# Recognizing the toxin RelG with a nanobody

A surface that mixes hydrocarbon with charge poses a double problem: a binder must cover the nonpolar patches closely while leaving the neighboring charges either paired or in water. The site studied here, on the bacterial toxin RelG, was such a surface, built from helices, a strand and loops.

Target: MPYELLIERHAEKDLKKLSSQLFSQIMAKIRALAMNPHPRGSRKISGSARDWRLRVGNYRILYEVDNRANTVTIMRVKHRKDVYRDL

Starting nanobody: QVQLVESGGGLVQAGGSLRLSCAASGSTSKIFLVGWYRQAPGKERELVAAILIRIDSTYYADSVKGRFTISRDNAKNTVYLQMNSLKPEDTAVYYCAADLYYSINLYWGQGTQVTVSS

Predicted starting complex, target first:
């Protein structure tokens, strides 16, 4: 059963910074998370019950999976240099 | 649910212009992204231009940057693609598509043919 996909305002603003090609790749990955929120390249964020990240080239999609609500919420889309917890 | 209807395609000489329209109806308040895609025979469907509705952010494929402009008219729930300086390689069926909050699927229009003669 696919998850409902939610996109937070901060993530929408993050998408603004992407090139057209990267935007297309990132949107394809975001849609795929609703079908499988734990694809290859995803990792649970340490210290969080429901927060995950997915690597897409030099970018990270930060998202939340809520299995009780059956939702995937896209929180941020950031270049790896801007994701403090990755360092 | 959302329905999308494209219009404005046709035959035009190279160097000419066309304006495509994508009229949306239904649950239009849930639309967060509208994109124009094109598919030439034997090729994969590719994103040409997109607009994030709430923040008016626009995106263009490199092959159309500077020639095509995506815009919208909120009062008419319509997104436009202004295509200038058309080239034969722009020949394709053009589709509009919408991403909605709370949906895993793109909602697609039926497509409109654009043919650019040399």
């Amino acid at each position: 059963m696919p998850y409902e996909l939610l996109i937070e305002r901060h993530a929408e603003k993050d998408l603004k910074k992407l090139s057209s090609q990267l935007f297309s790749q990132i949107m394809a990955k975001i849609r795929a998370l609703a079908m499988n929120p734990h694809p290859r390249g995803s990792r649970k964020i340490s210290g969080s019950a429901r927060d995950w990240r997915l690597r897409v080239g030099n970018y990270r999609i930060l998202y939340e999976v809520d299995n009780r609500a059956n939702t995937v919420t896209i929180m941020r889309v950031k270049h790896r240099k801007d994701v403090y917890r990755d360092l | 649910q959302v329905q999308l209807v494209e219009s404005g395609g046709g035959l035009v000489q190279a160097g000419g212009s066309l304006r495509l329209s994508c009229a949306a109806s239904g649950s239009t308040s849930k639309i967060f992204l509208v994109g124009w895609y094109r598919q030439a025979p034997g090729k994969e469907r590719e994103l040409v231009a997109a607009i994030l509705i709430r923040i008016d952010s626009t995106y263009y494929a490199d092959s159309v940057k500077g020639r095509f402009t995506i815009s919208r008219d909120n009062a008419k729930n319509t997104v436009y693609l202004q295509m200038n300086s058309l080239k034969p390689e722009d020949t394709a069926v053009y589709y509009c598509a919408a991403d909605l909050y709370y949906s895993i699927n793109l909602y697609w229009g039926q497509g409109t043919q654009v043919t650019v003669s040399s």

Residues were numbered sequentially along each chain, not by an antibody convention. All structures and outcomes came from computational predictions of the interface, and none was measured. Each trial mutated the nanobody and was compared with the baseline, the best design up to that point.

## 1. Phe32Tyr

The model predicted that Phe32Tyr weakened the interface with RelG. In the baseline, this CDR1 phenylalanine rested against the target's Ile7 and Met27. The variant could not be placed reliably, so its contacts were unknown, but a hydroxyl group may have been costly to bury among these nonpolar side chains.

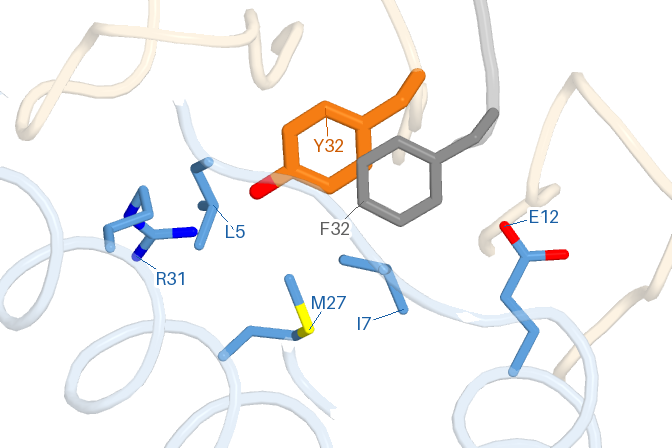
Phe32Tyr with RelG's Leu5, Ile7, Glu12, Met27 and Arg31, showing the old side chain in gray, the new one in orange and target residues in blue. Throughout, dashed lines are the polar contacts of just the one model drawn; the text counts only contacts that most of the models share.

## 2. Ser57Thr and Ile104Ala

The complex bearing Ser57Thr and Ile104Ala was predicted to be tighter than the baseline complex. In CDR2, Thr57 lay against the target's Lys16, as serine had. In CDR3, Ile104 had pressed on RelG's Pro2, Ala34 and Met35, whereas alanine only grazed these residues and Tyr3. The contacts did not explain the gain or reveal which mutation produced it. Both were carried forward.

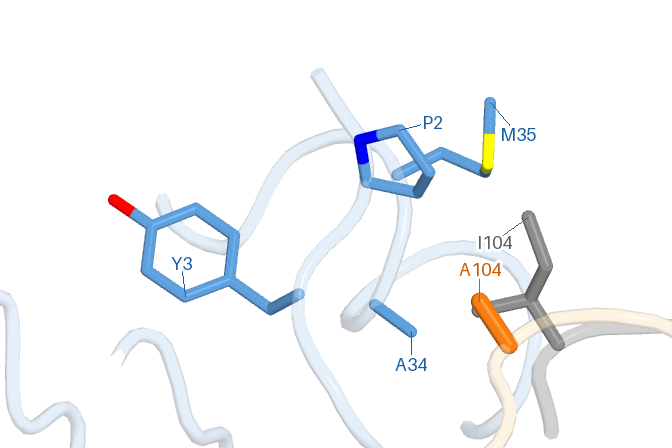
Ile104Ala with RelG's Pro2, Tyr3, Ala34 and Met35.

## 3. Arg54Asn and Tyr59Phe

Set against the baseline, the variant with Arg54Asn and Tyr59Phe in CDR2 was a weaker binder by prediction, and its placement was uncertain. Arg54 had formed a salt bridge with the target's Glu12, though close to the like charge of Arg9. Tyr59 had hydrogen-bonded to the backbone of RelG's Leu15 and Lys16. Losing the charge, the hydroxyl or both may have outweighed any relief from repulsion.

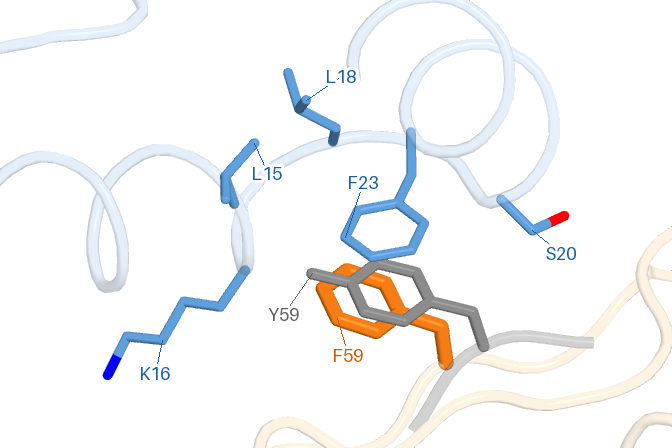
Tyr59Phe with RelG's Leu15, Lys16, Leu18, Ser20 and Phe23.

## 4. Asp99Pro

According to the model, Asp99Pro greatly weakened the interface. This CDR3 aspartate had formed a salt bridge with the target's Arg31. No dependable arrangement emerged for the variant. Proline could not replace the charge, and its ring may also have distorted the loop's backbone.

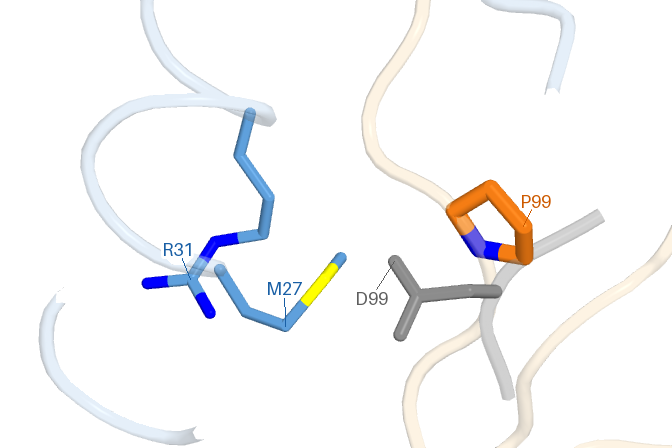
Asp99Pro with RelG's Met27 and Arg31.

## 5. Ile55Tyr

With Ile55Tyr, the complex was predicted to be far tighter than the baseline complex. In CDR2, isoleucine had leaned on the target's Lys16; tyrosine instead lay against Glu8, Arg9 and Glu12, and the binder shifted. A flat ring with a polar tip plausibly suited these side chains, which carry their charges on hydrocarbon stems.

The shift brought the binder's Phe32, Ala50 and Leu52 against RelG's Leu5, Phe23 and Glu12, respectively. Tyr59 lost its hydrogen bond to the target's Leu15 but now bonded to the backbone from Leu18 to Ser20. Arg54 left both Glu12 and the repulsive Arg9, pairing with Glu8 instead. The benefit was therefore probably spread across the interface. Tyr55 joined the baseline.

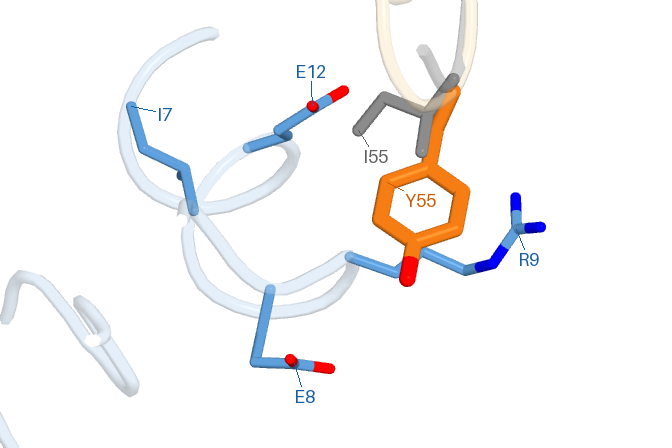
Ile55Tyr with RelG's Ile7, Glu8, Arg9 and Glu12, the old binder laid onto the new pose.

## 6. Asp99Trp

The Asp99Trp variant was computed to bind more weakly than the baseline. Tryptophan lay against the target's Met27 and Arg31, but the salt bridge to Arg31 was gone, as was the contact of the binder's Tyr102 with RelG's Glu4. Added nonpolar surface apparently did not repay these losses.

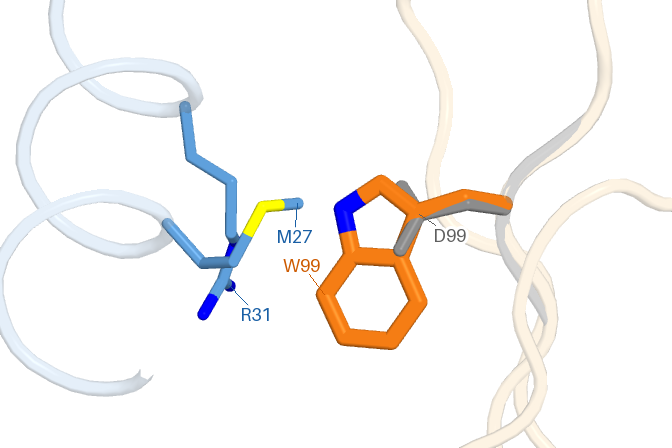
Asp99Trp with RelG's Met27 and Arg31, the old binder laid onto the new pose.

## 7. Arg54His and Tyr55Ala

In the model, Arg54His with Tyr55Ala severely weakened the interface. Arg54 had paired with the target's Glu8 and hydrogen-bonded to the backbone of Ile7; histidine, shorter and mostly neutral, made no lasting contact. Ala55 only brushed RelG's Glu12, and the binder's Thr58 lost its backbone hydrogen bond with Lys16. New contacts with the target's Ser20 and Arg31 evidently did not compensate.

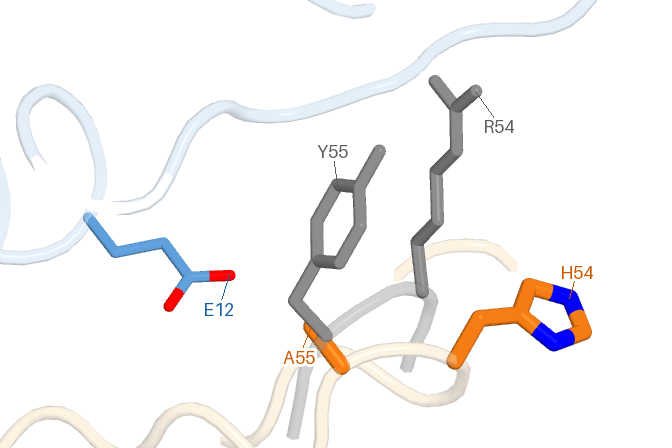
Tyr55Ala and Arg54His with RelG's Glu12, the old binder laid onto the new pose.

## 8. Tyr55Trp and Thr57Lys

The complex carrying Tyr55Trp and Thr57Lys was expected to be much looser than the baseline complex. The binder shifted, and tryptophan settled on the target's Lys13 and Lys16, away from tyrosine's site. Lys57 lay against Lys16 without threonine's hydrogen bond to Glu12, while the binder's Arg54 lost Glu8 and again approached Arg9. The larger ring, the added positive charge or both may have displaced the loop.

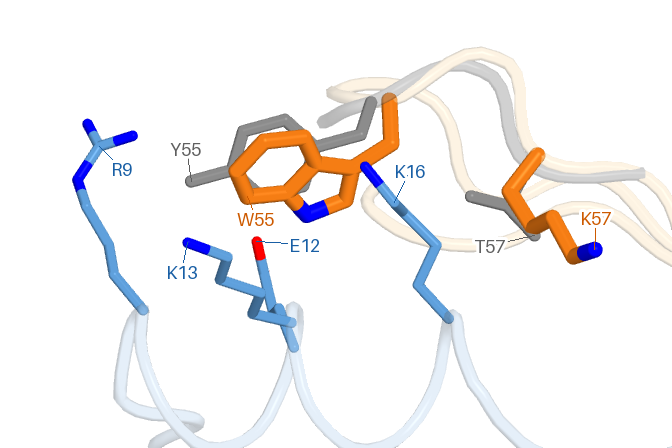
Tyr55Trp and Thr57Lys with RelG's Arg9, Glu12, Lys13 and Lys16, the old binder laid onto the new pose.

## 9. Thr57Val and Asp99Asn

Compared with the baseline, the variant with Thr57Val and Asp99Asn was a far weaker predicted binder. Val57 still touched the target's Glu12 and Lys16, but had no hydroxyl to bond with Glu12. Asn99 touched Arg31 without forming a salt bridge. Since both mutations roughly preserved shape, the result suggested that at least one of these polar interactions mattered greatly.

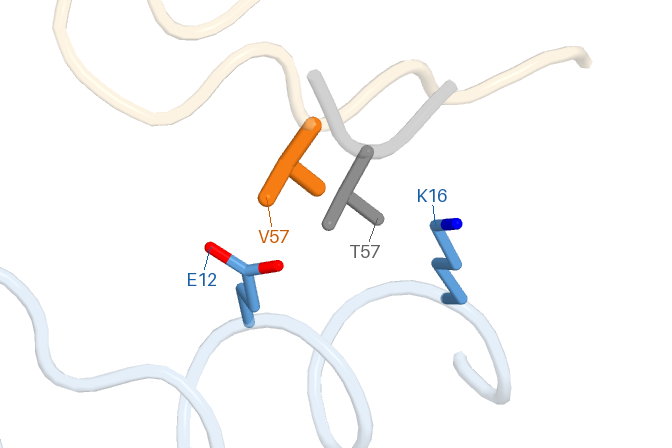
Thr57Val with RelG's Glu12 and Lys16.

## 10. Ala50Ile and Tyr59Glu

The model indicated that Ala50Ile with Tyr59Glu sharply weakened the interface, and it found no trustworthy placement. Both original CDR2 residues had touched the target's Phe23, and Tyr59 had also lain along Lys16, Leu18 and Ser20. Isoleucine may have crowded Phe23, while glutamate offered a charge where a ring had fitted.

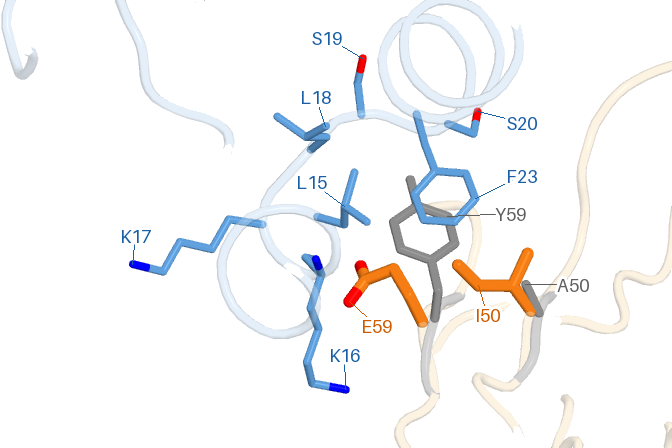
Tyr59Glu and Ala50Ile with RelG's Leu15 to Ser20 and Phe23, the variant laid onto the earlier pose.

## 11. Thr57Glu and Tyr59Glu

With Thr57Glu and Tyr59Glu, the predicted complex was far looser than the baseline complex, and its geometry was unresolved. Although the target's Lys16 was nearby, a carboxylate replacing Thr57 would probably have repelled Glu12, threonine's hydrogen-bond partner. The ring and hydroxyl of Tyr59 were also lost, so the two effects could not be separated.

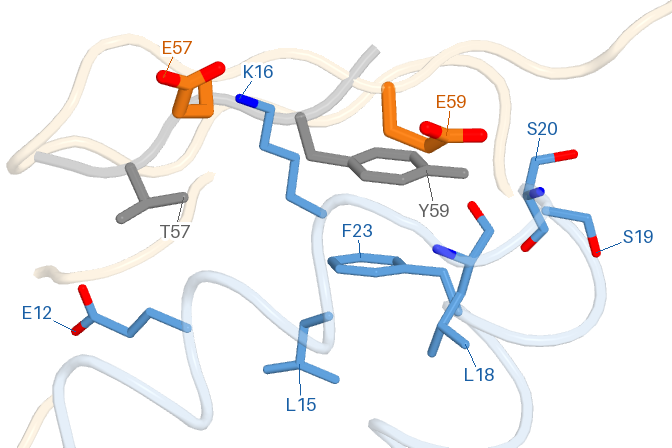
Tyr59Glu and Thr57Glu with RelG's Glu12, Leu15, Lys16, Leu18 to Ser20 and Phe23.

## 12. Ala50Met and Thr57His

The variant combining Ala50Met and Thr57His was modelled as a much weaker binder than the baseline. Two small residues had fitted against RelG, Ala50 at Phe23 and Thr57 at Glu12 and Lys16. Crowding by either larger replacement was a plausible cause, but the predicted structure was too uncertain to show it.

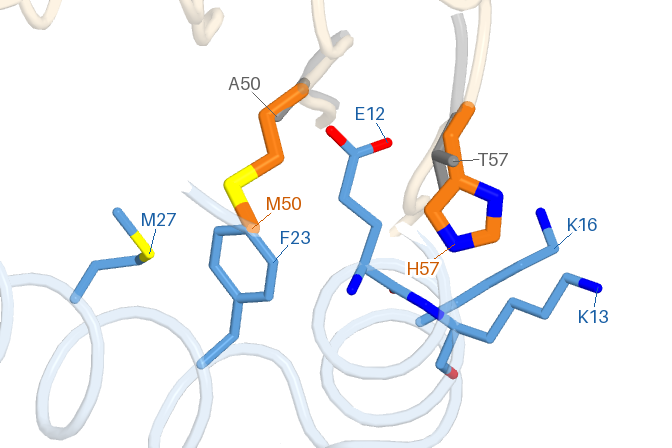
Thr57His and Ala50Met with RelG's Glu12, Lys13, Lys16, Phe23 and Met27, the variant laid onto the earlier pose.

## 13. Tyr55Ala and Tyr59Pro

The model predicted that Tyr55Ala with Tyr59Pro weakened the interface. Ala55 scarcely reached the target's Glu12. Pro59 still touched Lys16 and Leu18, but lacked tyrosine's hydrogen bonds and its contact with Phe23. The binder's Arg54 switched from RelG's Glu8 to Glu12, which Thr57 released. Retaining a salt bridge there may have made the loss milder than in trial 7, which also included Tyr55Ala.

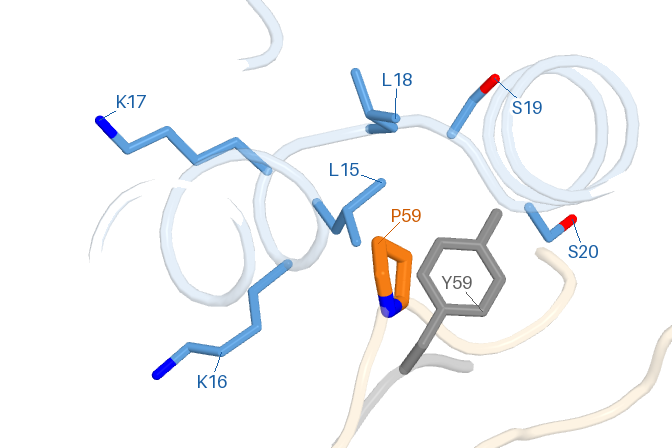
Tyr59Pro with RelG's Leu15 to Ser20, the old binder laid onto the new pose.

## 14. Phe32Trp

The complex bearing Phe32Trp was computed to be looser than the baseline complex. Tryptophan touched the same target residues as phenylalanine, Leu5, Ile7 and Met27, but the binder's neighboring Leu33 lost Phe23 and Met27. Taken with trial 1, this suggested a patch with little tolerance for a larger or more polar ring.

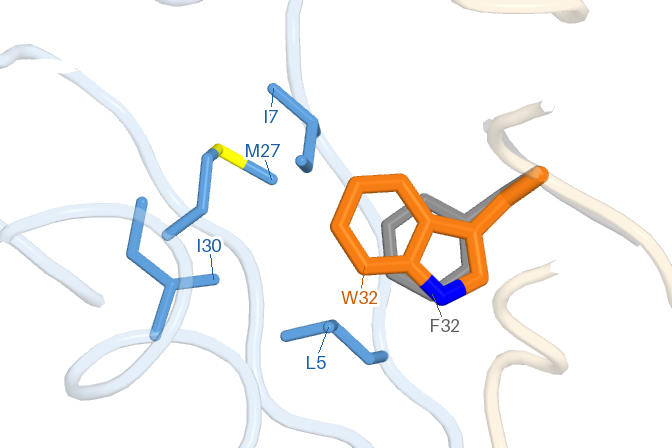
Phe32Trp with RelG's Leu5, Ile7, Met27 and Ile30.

## 15. Leu33Ile and Leu52Phe

Set against the baseline, the variant with Leu33Ile and Leu52Phe was a stronger predicted binder. In CDR2, Leu52 had touched only the target's Glu12, whereas phenylalanine also reached Ile7, Leu15 and Phe23. In CDR1, Ile33 kept its contact with Met27 but gave up Phe23. The binder's Ala50 also left Phe23, and Phe32 left Met27. The new ring may have filled the nonpolar surface more effectively, although neither mutation was tested alone. Both entered the baseline.

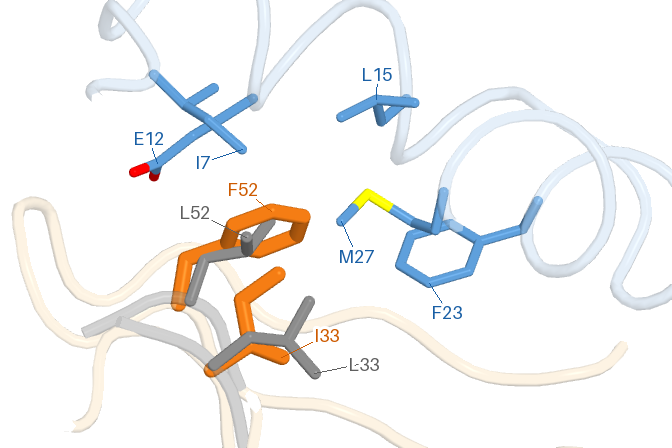
Leu52Phe and Leu33Ile with RelG's Ile7, Glu12, Leu15, Phe23 and Met27.

## 16. Tyr55Thr and Thr58Ser

By the model's account, Tyr55Thr with Thr58Ser weakened the interface. Thr55 touched the target's Arg9 and gained a hydrogen bond to Glu12, but did not reach Glu8. Thr58 had hydrogen-bonded with RelG's Lys16, which serine only skimmed. The binder's Arg54 also lost its salt bridge, and Phe52 its contact with Ile7. The new bond apparently could not offset this loosening along CDR2.

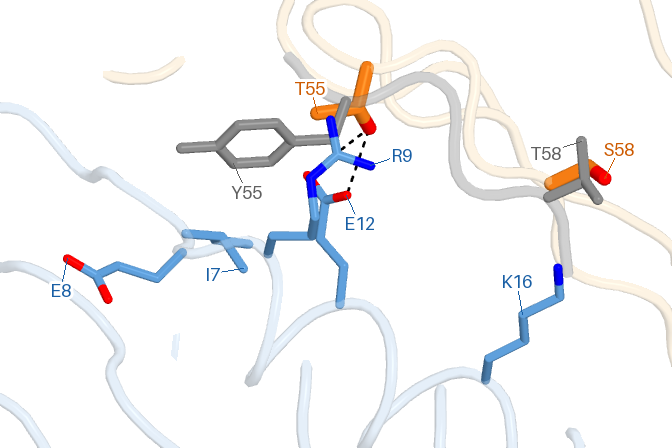
Tyr55Thr and Thr58Ser with RelG's Ile7, Glu8, Arg9, Glu12 and Lys16.

## 17. Tyr55Leu and Asp99Glu

The complex with Tyr55Leu and Asp99Glu was predicted to be far looser than the baseline complex, and could not be modelled with confidence. Leucine lacked the flat ring that had spanned the target's Glu8, Arg9 and Glu12. Glutamate preserved the charge that had paired with Arg31, but on a longer side chain. Either mutation could have been responsible.

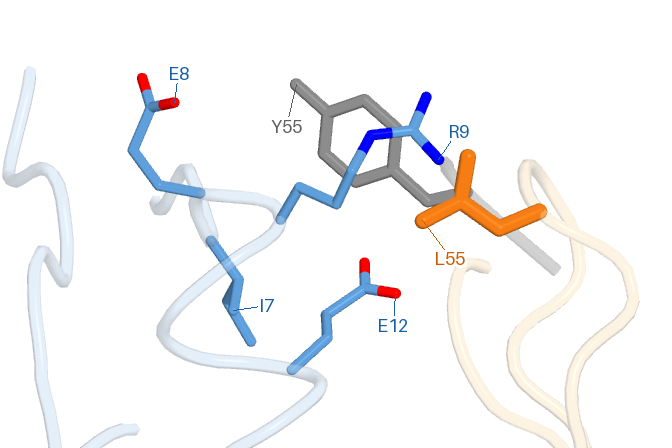
Tyr55Leu with RelG's Ile7, Glu8, Arg9 and Glu12.

## 18. Tyr55Glu

The Tyr55Glu variant was expected to bind far more weakly than the baseline. Glutamate made only glancing contact with the target's Arg9. The binder's Arg54 lost its salt bridge to Glu8, and Thr58 its hydrogen bonds with Lys16. Removing the ring and placing a negative charge near RelG's Glu8 and Glu12 probably unsettled the loop.

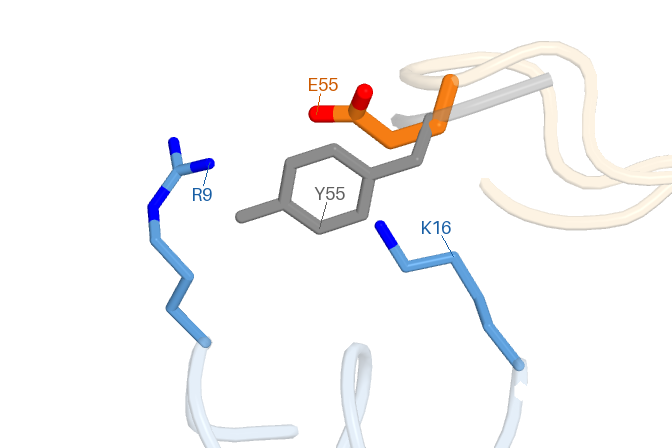
Tyr55Glu with RelG's Arg9 and Lys16, the old binder laid onto the new pose.

## The resulting design

The best design came from trial 15 and carried Leu33Ile, Leu52Phe, Ile55Tyr, Ser57Thr and Ile104Ala. Its interface was modelled with confidence, and its predicted binding was far better than that of the starting nanobody.

Final nanobody: QVQLVESGGGLVQAGGSLRLSCAASGSTSKIFIVGWYRQAPGKERELVAAIFIRYDTTYYADSVKGRFTISRDNAKNTVYLQMNSLKPEDTAVYYCAADLYYSANLYWGQGTQVTVSS

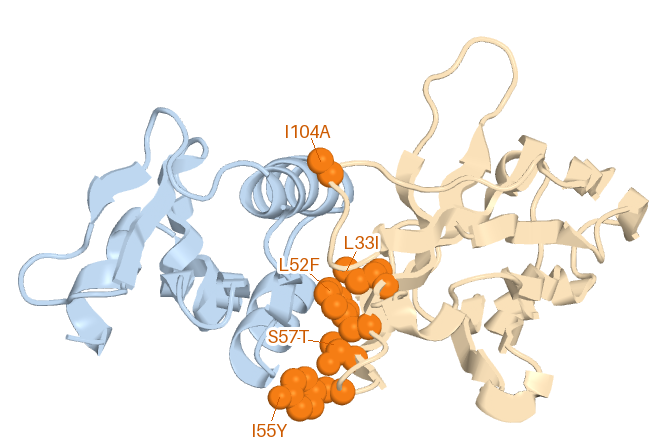
The final complex, with RelG in pale blue, the nanobody in pale orange and the side chains that differ from the start as orange spheres.

## What the predictions favored

CDR2 carried much of the interface. The clearest preference was for tyrosine at binder position 55, across the target's Glu8, Arg9 and Glu12. The favored design also had Arg54 paired with RelG's Glu8, Thr57 and Thr58 hydrogen-bonded to Glu12 and Lys16, and Tyr59 along the loop leading to Ser20. These neighboring positions were tested only in combinations, so their individual importance was less certain.

On the nonpolar surface, the predictions favored Phe32 against the target's Leu5 and Ile7, and the pair of Ile33 against Met27 and Phe52 among Ile7, Leu15 and Phe23. In CDR3 they favored Asp99 opposite RelG's Arg31 and tolerated a small residue at 104, while Tyr101 hydrogen-bonded backbone to backbone with the target's Leu5.

The predictions disfavored enlarging the ring at binder position 32, putting an acid at 55 and replacing Asp99. Combinations that added bulk at 50, added bulk or charge at 57, or removed Tyr59 also fared poorly. Overall, they favored well-fitted aromatic rings bordered by polar groups with specific partners on RelG.